# Fitting a helical minibinder to a DUF4440 protein

This site on a DUF4440 domain-containing protein from Bacilli mixes greasy methionine and tryptophan side chains with charged arginines and glutamates, many of them on loops. A 70-residue minibinder must cover the nonpolar patches while leaving each charge a partner or access to water. All structures and binding effects here are computed, and none has been measured.

Target sequence: MIEEILKNRYRQVNNAMVAKDTKNLAELIAPDSVLVHMMGYVQPVKEWLGPIESEEMGYYAWQEDAIKAIYIADNTASLVGQSRVKAQIWRVESATWRLQIKMDFEKIDNDWKIIKQSASTY

Starting binder: ESLETLRKYFGYAVLGAEYQIGEALEKAAKSRENPEAREQAEHAPEDAGIFLRSAARLFREIIEKERALQ

The two are predicted to dock like this:
Amino acid sequence: MIEEILKNRYRQVNNAMVAKDTKNLAELIAPDSVLVHMMGYVQPVKEWLGPIESEEMGYYAWQEDAIKAIYIADNTASLVGQSRVKAQIWRVESATWRLQIKMDFEKIDNDWKIIKQSASTY
Amino acid sequence: ESLETLRKYFGYAVLGAEYQIGEALEKAAKSRENPEAREQAEHAPEDAGIFLRSAARLFREIIEKERALQ
């Protein structure tokens, strides 16, 4: 079912962030995708993956709380994932964040690719 | 870390704090009518605090580095 595929993409991204598996992230995420930070900074995926490799952006643990607001159209989809993520972003104090991600997908070559992620807190 | 990098990190922390303060105030205003907003409002001050403390620390480091360059 498409719903379970999309939920699995959300979980795969979180697992890859903690594992620092930027190869897997690059396979899951469209190359021209962006991460919109909660304060409005739009970060290209290339820039976003670099700090993960350099450990300037450290994700240490994650735990899923909810995946909700799943919407599926013919070639687009979205969900809202809510997880507790232990992270240190640049020099901001390390903490466990109640991190909400709106994850947008597009069906490309019969594969659901992530094309945008928008971060907030819940 | 270079002065340019410290200023970038400081700016990120300041903008993060501003965002979380705004969220906390908005959620507090709605909390009497909305249980979800009330729960979110309980966490927002702590989130803002993380950014504010980080910004203050980074600012001290910037001043210390400026002083060391003289």
């Amino acid at each position: 079912m498409i719903e379970e595929i999309l939920k699995n993409r959300y979980r795969q991204v979180n697992n890859a962030m903690v594992a620092k598996d930027t190869k897997n992230l690059a396979e899951l995420i469209a190359p021209d995708s962006v991460l919109v930070h909660m304060m409005g900074y739009v970060q290209p995926v290339k820039e976003w993956l670099g700090p993960i490799e350099s450990e300037e952006m450290g994700y240490y643990a994650w735990q899923e709380d909810a995946i909700k607001a799943i919407y599926i159209a013919d070639n687009t989809a979205s969900l809202v994932g809510q997880s507790r993520v232990k992270a240190q972003i640049w020099r901001v104090e390390s903490a466990t964040w109640r991190l909400q991600i709106k994850m947008d997908f597009e069906k490309i070559d019969n594969d659901w690719k992530i094309i945008k992620q928008s971060a907030s807190t819940y | 870390e270079s002065l340019e990098t410290l200023r970038k990190y400081f700016g990120y922390a300041v903008l993060g704090a501003e965002y979380q303060i705004g969220e906390a105030l908005e959620k507090a205003a709605k909390s009497r009518e909305n249980p979800e907003a009330r729960e979110q409002a309980e966490h927002a001050p702590e989130d803002a605090g993380i950014f504010l403390r980080s910004a203050a620390r980074l600012f001290r480091e910037i001043i210390e580095k400026e002083r060391a360059l003289q």

Each mutant is compared with the parent, the best design so far, which is initially the starting binder. Residues belong to the binder unless marked as the target's.

## 1. Gly16Ile, Phe51Trp, Leu58Gln

Gly16 grazes target Met39, Phe51 rests against target Met38, Val92 and Trp97, and Leu58 meets target Arg91. What follows from enlarging the first two and making the third polar?

Result: The mutant ranks far worse, with no reliable binding pose. Crowding is plausible, though no single substitution can be blamed.

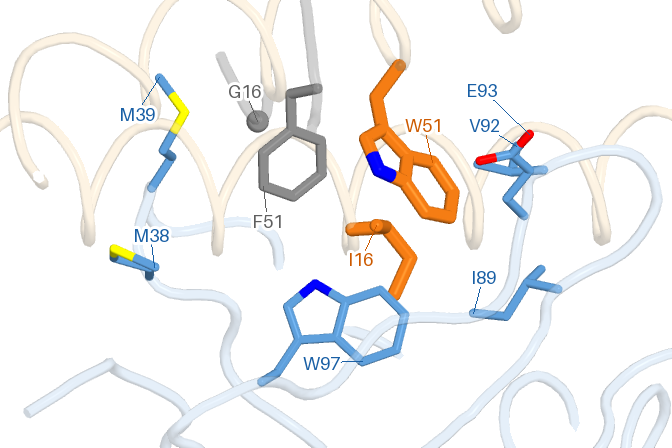
Phe51Trp and Gly16Ile, with old side chains gray and new ones orange, near target Met38, Met39 and Trp97 in blue. These views use one predicted model apiece and draw its polar contacts as dashes; a bond that most other predictions lack is treated as absent in the text.

## 2. Glu1Leu, Arg53Glu

Glu1, at the chain's tip, forms a salt bridge with target Arg91, as Arg53 does with target Glu93. How does removing one charge and reversing the other play out?

Result: Predicted binding is weaker. Leu1 still touches target Arg91, but both bridges vanish, and Tyr12 and Leu58 lose contacts. Target Glu93 probably repels Glu53.

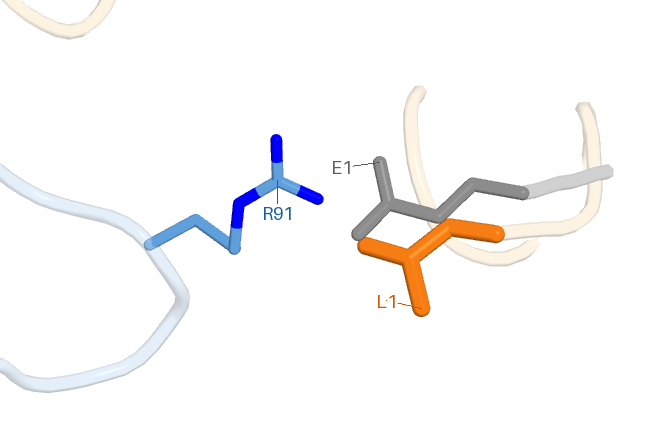
Glu1Leu beside target Arg91.

## 3. Gly16Val, Arg57Asp

Gly16 lies by target Met39, while Arg57 hydrogen-bonds to the backbone of target Arg91 despite their like charges. How do valine and aspartate compare?

Result: They underperform badly in silico, leaving the placement uncertain. Aspartate cannot donate arginine's hydrogen bond, and position 16 may lack room for branching.

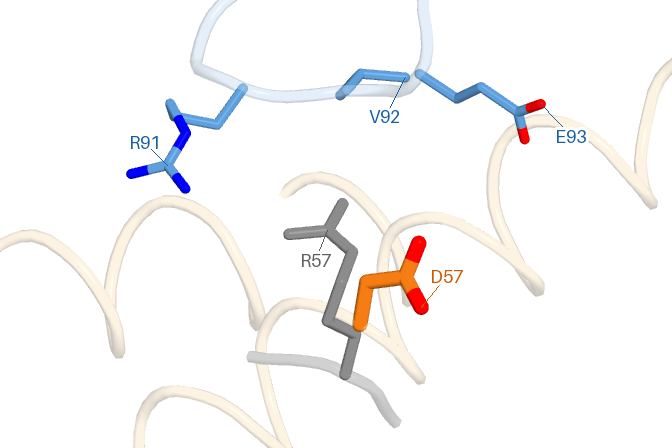
Arg57Asp near target Arg91, Val92 and Glu93.

## 4. Glu39Asp, Glu61Asp

Far apart on helix 2, Glu39 and Glu61 pair with target Arg98 and Arg91, respectively. What if each loses a methylene group?

Result: The ranking is far worse, and no dependable pose emerges. The shorter acids may fail to reach their partners.

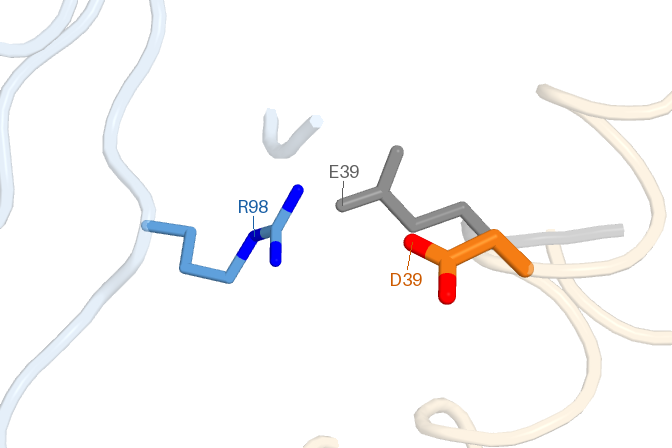
Glu39Asp near target Arg98, overlaid on the parent's pose.

## 5. Tyr9Lys, Ile62Val

Tyr9 on helix 1 hydrogen-bonds to target Glu56 and leans on target Trp90 and Arg91, whereas Ile62 has no steady target contact. What do lysine and valine do here?

Result: Predicted binding is far weaker, with the pose unresolved. Lysine probably sacrifices ring packing while bringing a like charge toward target Arg91.

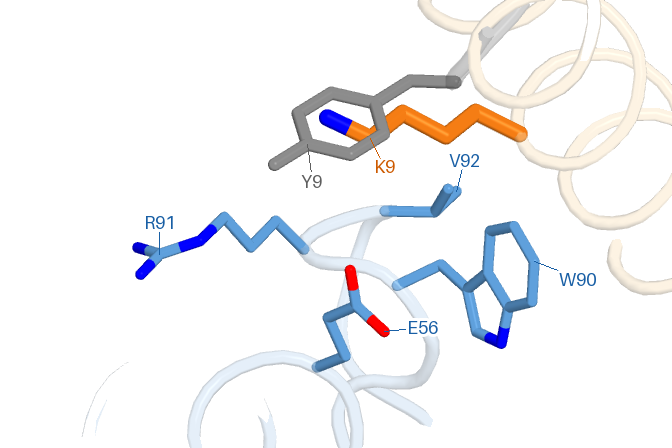
Tyr9Lys with target Glu56, Trp90 and Arg91.

## 6. Tyr12Leu, Leu15Glu

Tyr12 hydrogen-bonds to target His37 and nestles among target Met39, Ile89, Trp90 and Val92. Leu15 touches target Met39. How do a smaller hydrophobe and an acid fare?

Result: The mutant ranks about the same, and the parent stays. Leu12 contacts target Met39, Tyr41 and Trp90, while Glu15 still meets target Met39. Tyrosine's hydrogen bond appears dispensable.

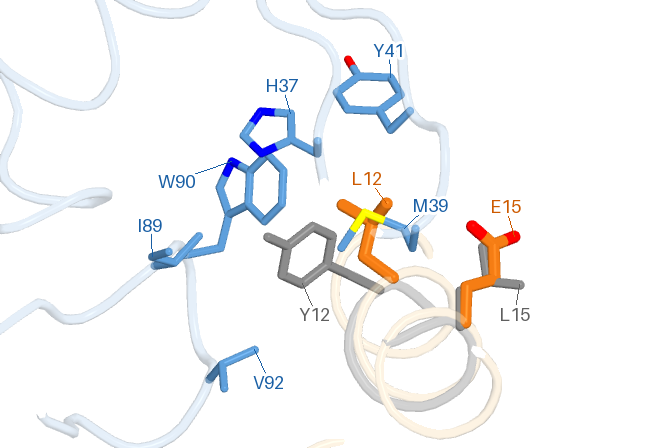
Tyr12Leu and Leu15Glu among target His37, Met39, Tyr41 and Trp90.

## 7. Glu39Asp, Arg53Lys

Glu39 bridges to target Arg98, and Arg53 to target Glu93. What happens when the charges stay but the shapes change?

Result: This pair ranks far worse and cannot be placed reliably. Salt-bridge geometry may matter, although Glu39Asp again comes with another substitution.

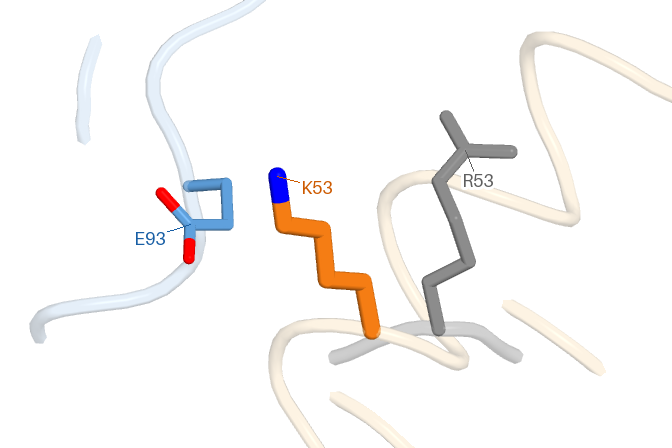
Arg53Lys beside target Glu93.

## 8. Tyr19Leu, Leu58Tyr

Tyr19 covers target Met38 and Met39, and Leu58 lies against target Arg91. What if they trade side chains?

Result: Modelled binding is much weaker, without a trustworthy pose. Leucine may cover the methionines poorly, or tyrosine may crowd the arginine.

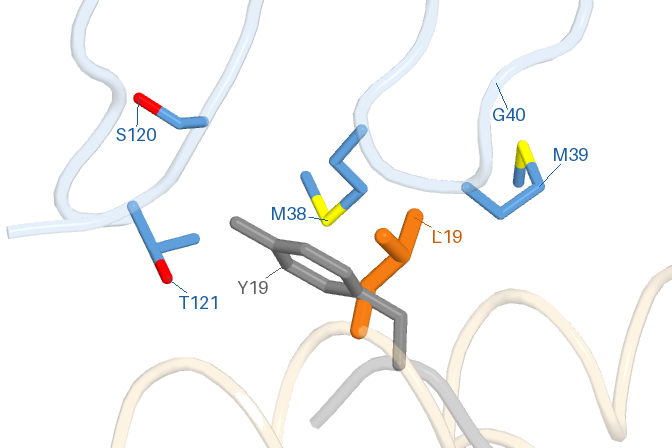
Tyr19Leu superimposed on the parent's pose, near target Met38, Met39 and Thr121.

## 9. Leu15Tyr, Gln40Met, Ile50His

Leu15 contacts target Met39, Gln40 target Tyr122, and Ile50 target Ala95 and Trp97. How do two rings and a methionine compare?

Result: The mutant heavily underperforms in silico and finds no clear placement. Polar histidine may suit isoleucine's nonpolar patch poorly, but its effect is not isolated.

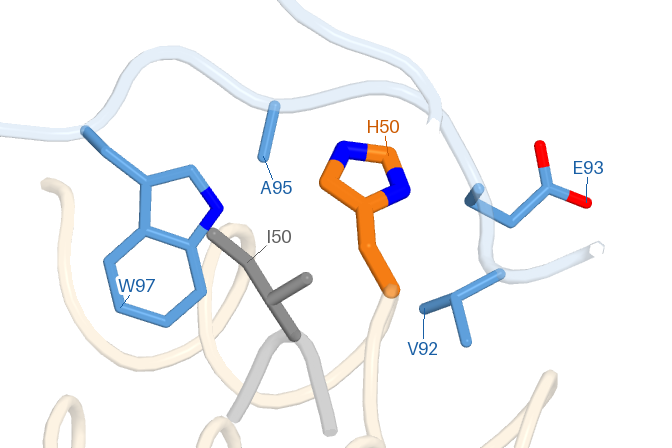
Ile50His near target Ala95 and Trp97.

## 10. His43Gln, Phe51Ile, Leu58Arg

His43 hydrogen-bonds to target Arg98, Phe51 sits against target Met38, Val92 and Trp97, and Leu58 touches target Arg91. What comes of removing two rings and adding a charge?

Result: Predicted binding is far weaker, and the pose is uncertain. Lost ring packing or repulsion between Arg58 and target Arg91 could contribute.

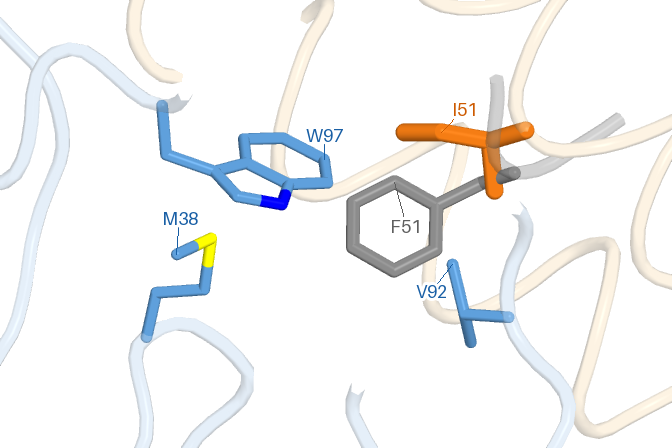
Phe51Ile laid onto the parent's pose, with target Met38, Val92 and Trp97.

## 11. Tyr12Leu, Leu15Ala, His43Asn

Tyr12 and Leu15 share target Met39, while His43 engages target Arg98. What if all three shrink?

Result: The design ranks far worse, lacking a credible pose. Since Leu12 is tolerated in mutant 6, lost reach at position 15 or 43 is the likelier cause.

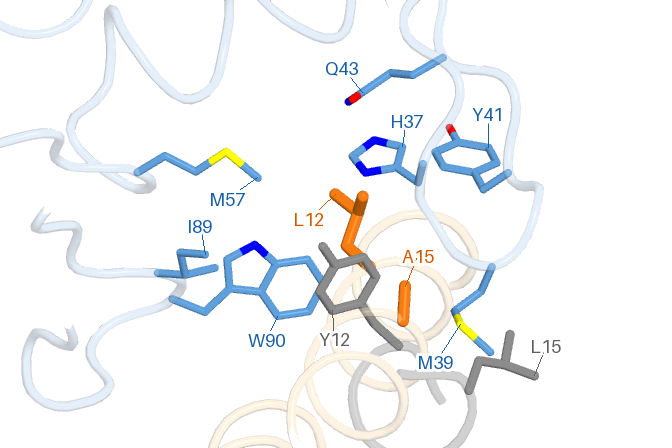
Tyr12Leu and Leu15Ala near target Met39, Tyr41 and Trp90.

## 12. Phe51Tyr, Arg53Asn, Ser54Asn

Phe51 and Ser54 both touch target Val92. Arg53 pairs with target Glu93, whose backbone hydrogen-bonds to Ser54. How do an added hydroxyl and two amides fare?

Result: They rank far worse, and no pose is convincing. Asn53 cannot form a salt bridge, and the larger residues at 51 and 54 may crowd the target's loop.

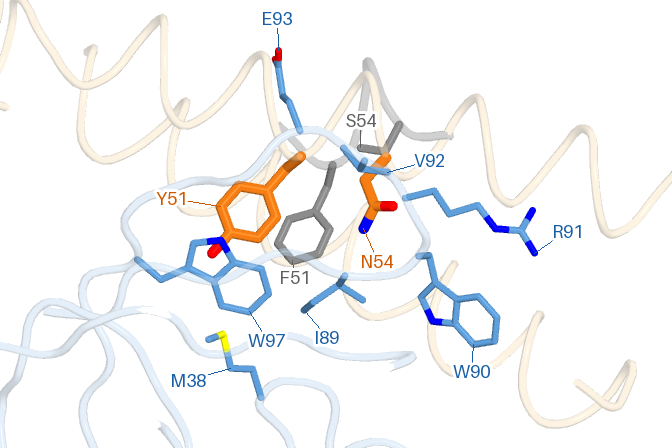
Phe51Tyr and Ser54Asn with target Val92, Glu93 and Trp97.

## 13. Gln40Met, Phe51Tyr, Glu61Lys

Gln40 meets target Tyr122, Phe51 occupies the patch around target Trp97, and Glu61 pairs with target Arg91. What does this combination do?

Result: Much weaker binding is predicted, with no settled placement. Lys61 likely repels the arginine, though the other substitutions may share responsibility.

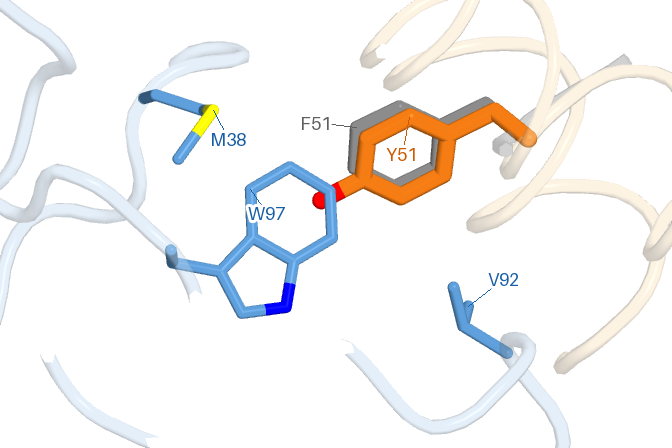
Phe51Tyr overlaid on the parent's pose, beside target Met38, Val92 and Trp97.

## 14. Ala13Val, Asp47Leu, Ser54Ala

Ala13 has no steady target partner, Asp47 lies against target Trp97, and Ser54 hydrogen-bonds to the backbone of target Glu93. How does a greasier face compare?

Result: It underperforms in silico. Val13 grazes target Trp90 and Val92, Leu47 keeps target Trp97, and Ala54 touches target Val92 without the hydrogen bond. That loss may contribute, as may Ile50 leaving target Trp97 and Tyr12 shifting its contacts.

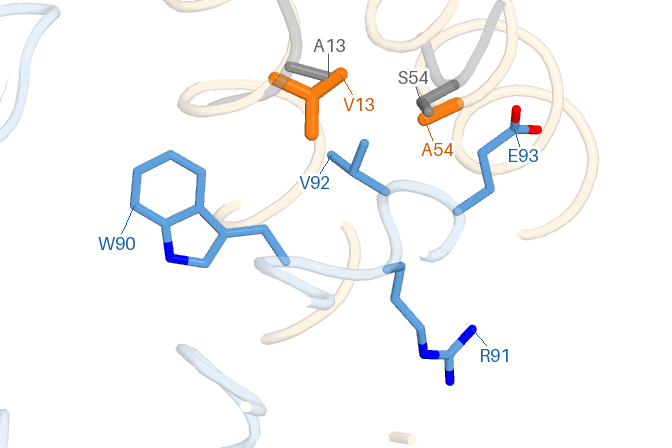
Ser54Ala and Ala13Val near target Trp90, Val92 and Glu93.

## 15. Tyr12Phe, Pro45Leu

Tyr12 hydrogen-bonds to target His37, while Pro45 sits in helix 2 without steady target contact. What follows from removing the hydroxyl and replacing the proline?

Result: The mutant ranks far better and becomes the parent. Phe12 lies against target Met39, Tyr41 and Trp90, and Leu45 stays off the interface. Tyr19 loses target Met39, and Glu39 its salt bridge. The contacts alone do not explain the gain. Leucine may steady the helix by restoring the backbone hydrogen bond that proline cannot donate, but neither substitution is tested alone.

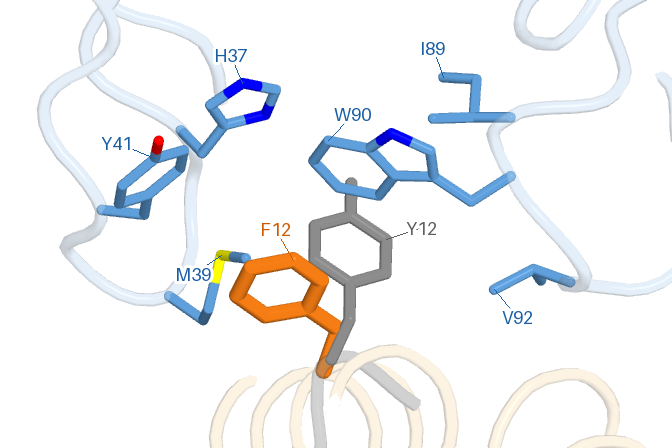
Tyr12Phe among target His37, Met39, Tyr41 and Trp90.

## 16. Asp47Ile, Leu58Glu

In the new parent, Asp47 still touches target Trp97, and Leu58 target Arg91. What if a hydrophobe faces the tryptophan and an acid faces the arginine?

Result: Predicted binding is weaker. Ile47 keeps its contact and Glu58 gains a salt bridge, but Phe12 shifts, His43 loses its hydrogen bond to target Arg98, and Ile50 leaves target Trp97. These losses may outweigh the new bridge.

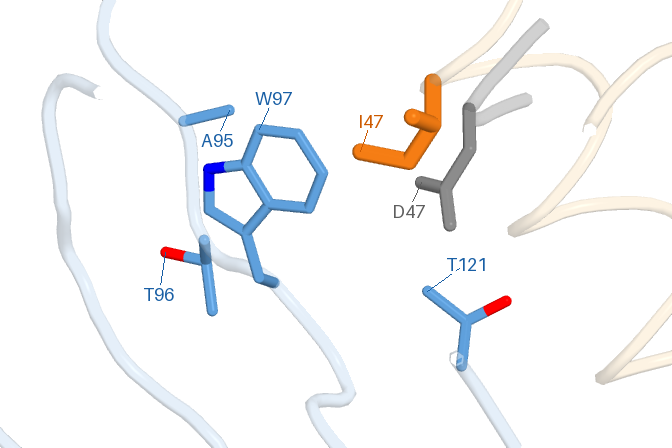
Asp47Ile near target Ala95, Trp97 and Thr121.

## 17. Lys8Arg, Ala24Phe, Phe51His

Lys8 and Ala24 on helix 1 lack steady target contacts, while Phe51 touches target Met38, Val92 and Trp97. How do two larger residues and a smaller, polar ring fare?

Result: This mutant outperforms the parent in silico and replaces it. Arg8 hydrogen-bonds to target Tyr41 and pairs with target Glu47. His51 retains target Val92 and Trp97, and Phe24 makes no steady target contact. Tyr19 gains a hydrogen bond to the backbone of target Thr121 as Gln20 loses its bond to that residue, and Glu39 regains its bridge. Arginine's reach plausibly helps, but the credit cannot be divided.

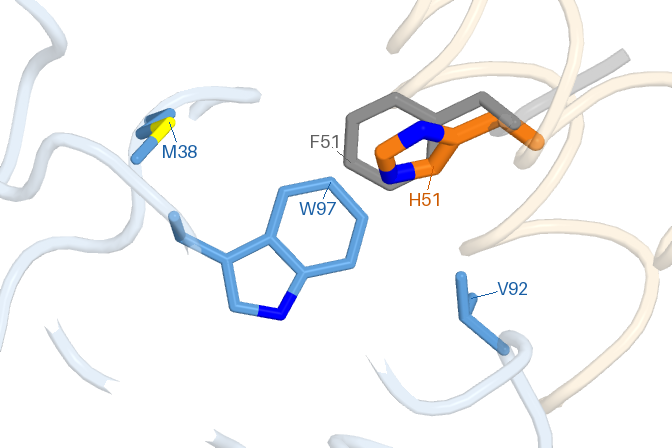
Phe51His with target Met38, Val92 and Trp97.

## What this target wants

Mutant 17 is the overall best and ranks far better than the start. It carries Lys8Arg, Tyr12Phe, Ala24Phe, Pro45Leu and Phe51His.

Final binder: ESLETLRRYFGFAVLGAEYQIGEFLEKAAKSRENPEAREQAEHALEDAGIHLRSAARLFREIIEKERALQ

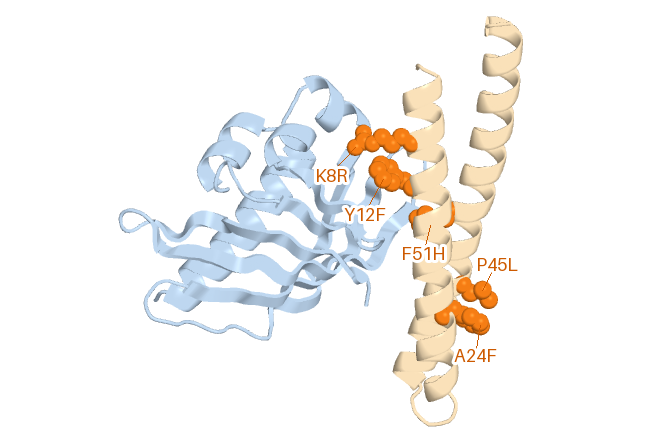
The final complex, with the target pale blue, the binder pale orange and side chains changed from the start as orange spheres.

On helix 1, the predictions favor aromatic residues at 9, 12 and 19 to cover target Trp90, Met39 and Met38, a side chain at 15 long enough to reach target Met39, and arginine at 8 facing target Tyr41 and Glu47. On helix 2, they favor Asp47, Ile50 and a modest ring at 51 around target Trp97, serine at 54 for the backbone hydrogen bond, and leucine rather than proline at 45.

Around this core, the favored designs set Glu1, Leu58 and Glu61 against target Arg91, Glu39 and His43 near target Arg98, and Arg53 against target Glu93. Because substitutions come in groups, each preference is an inference. With that caution, the predictions disfavor shortened or reversed salt-bridge partners, branching at 16, aliphatic side chains at 47, and rings larger than phenylalanine's at 51.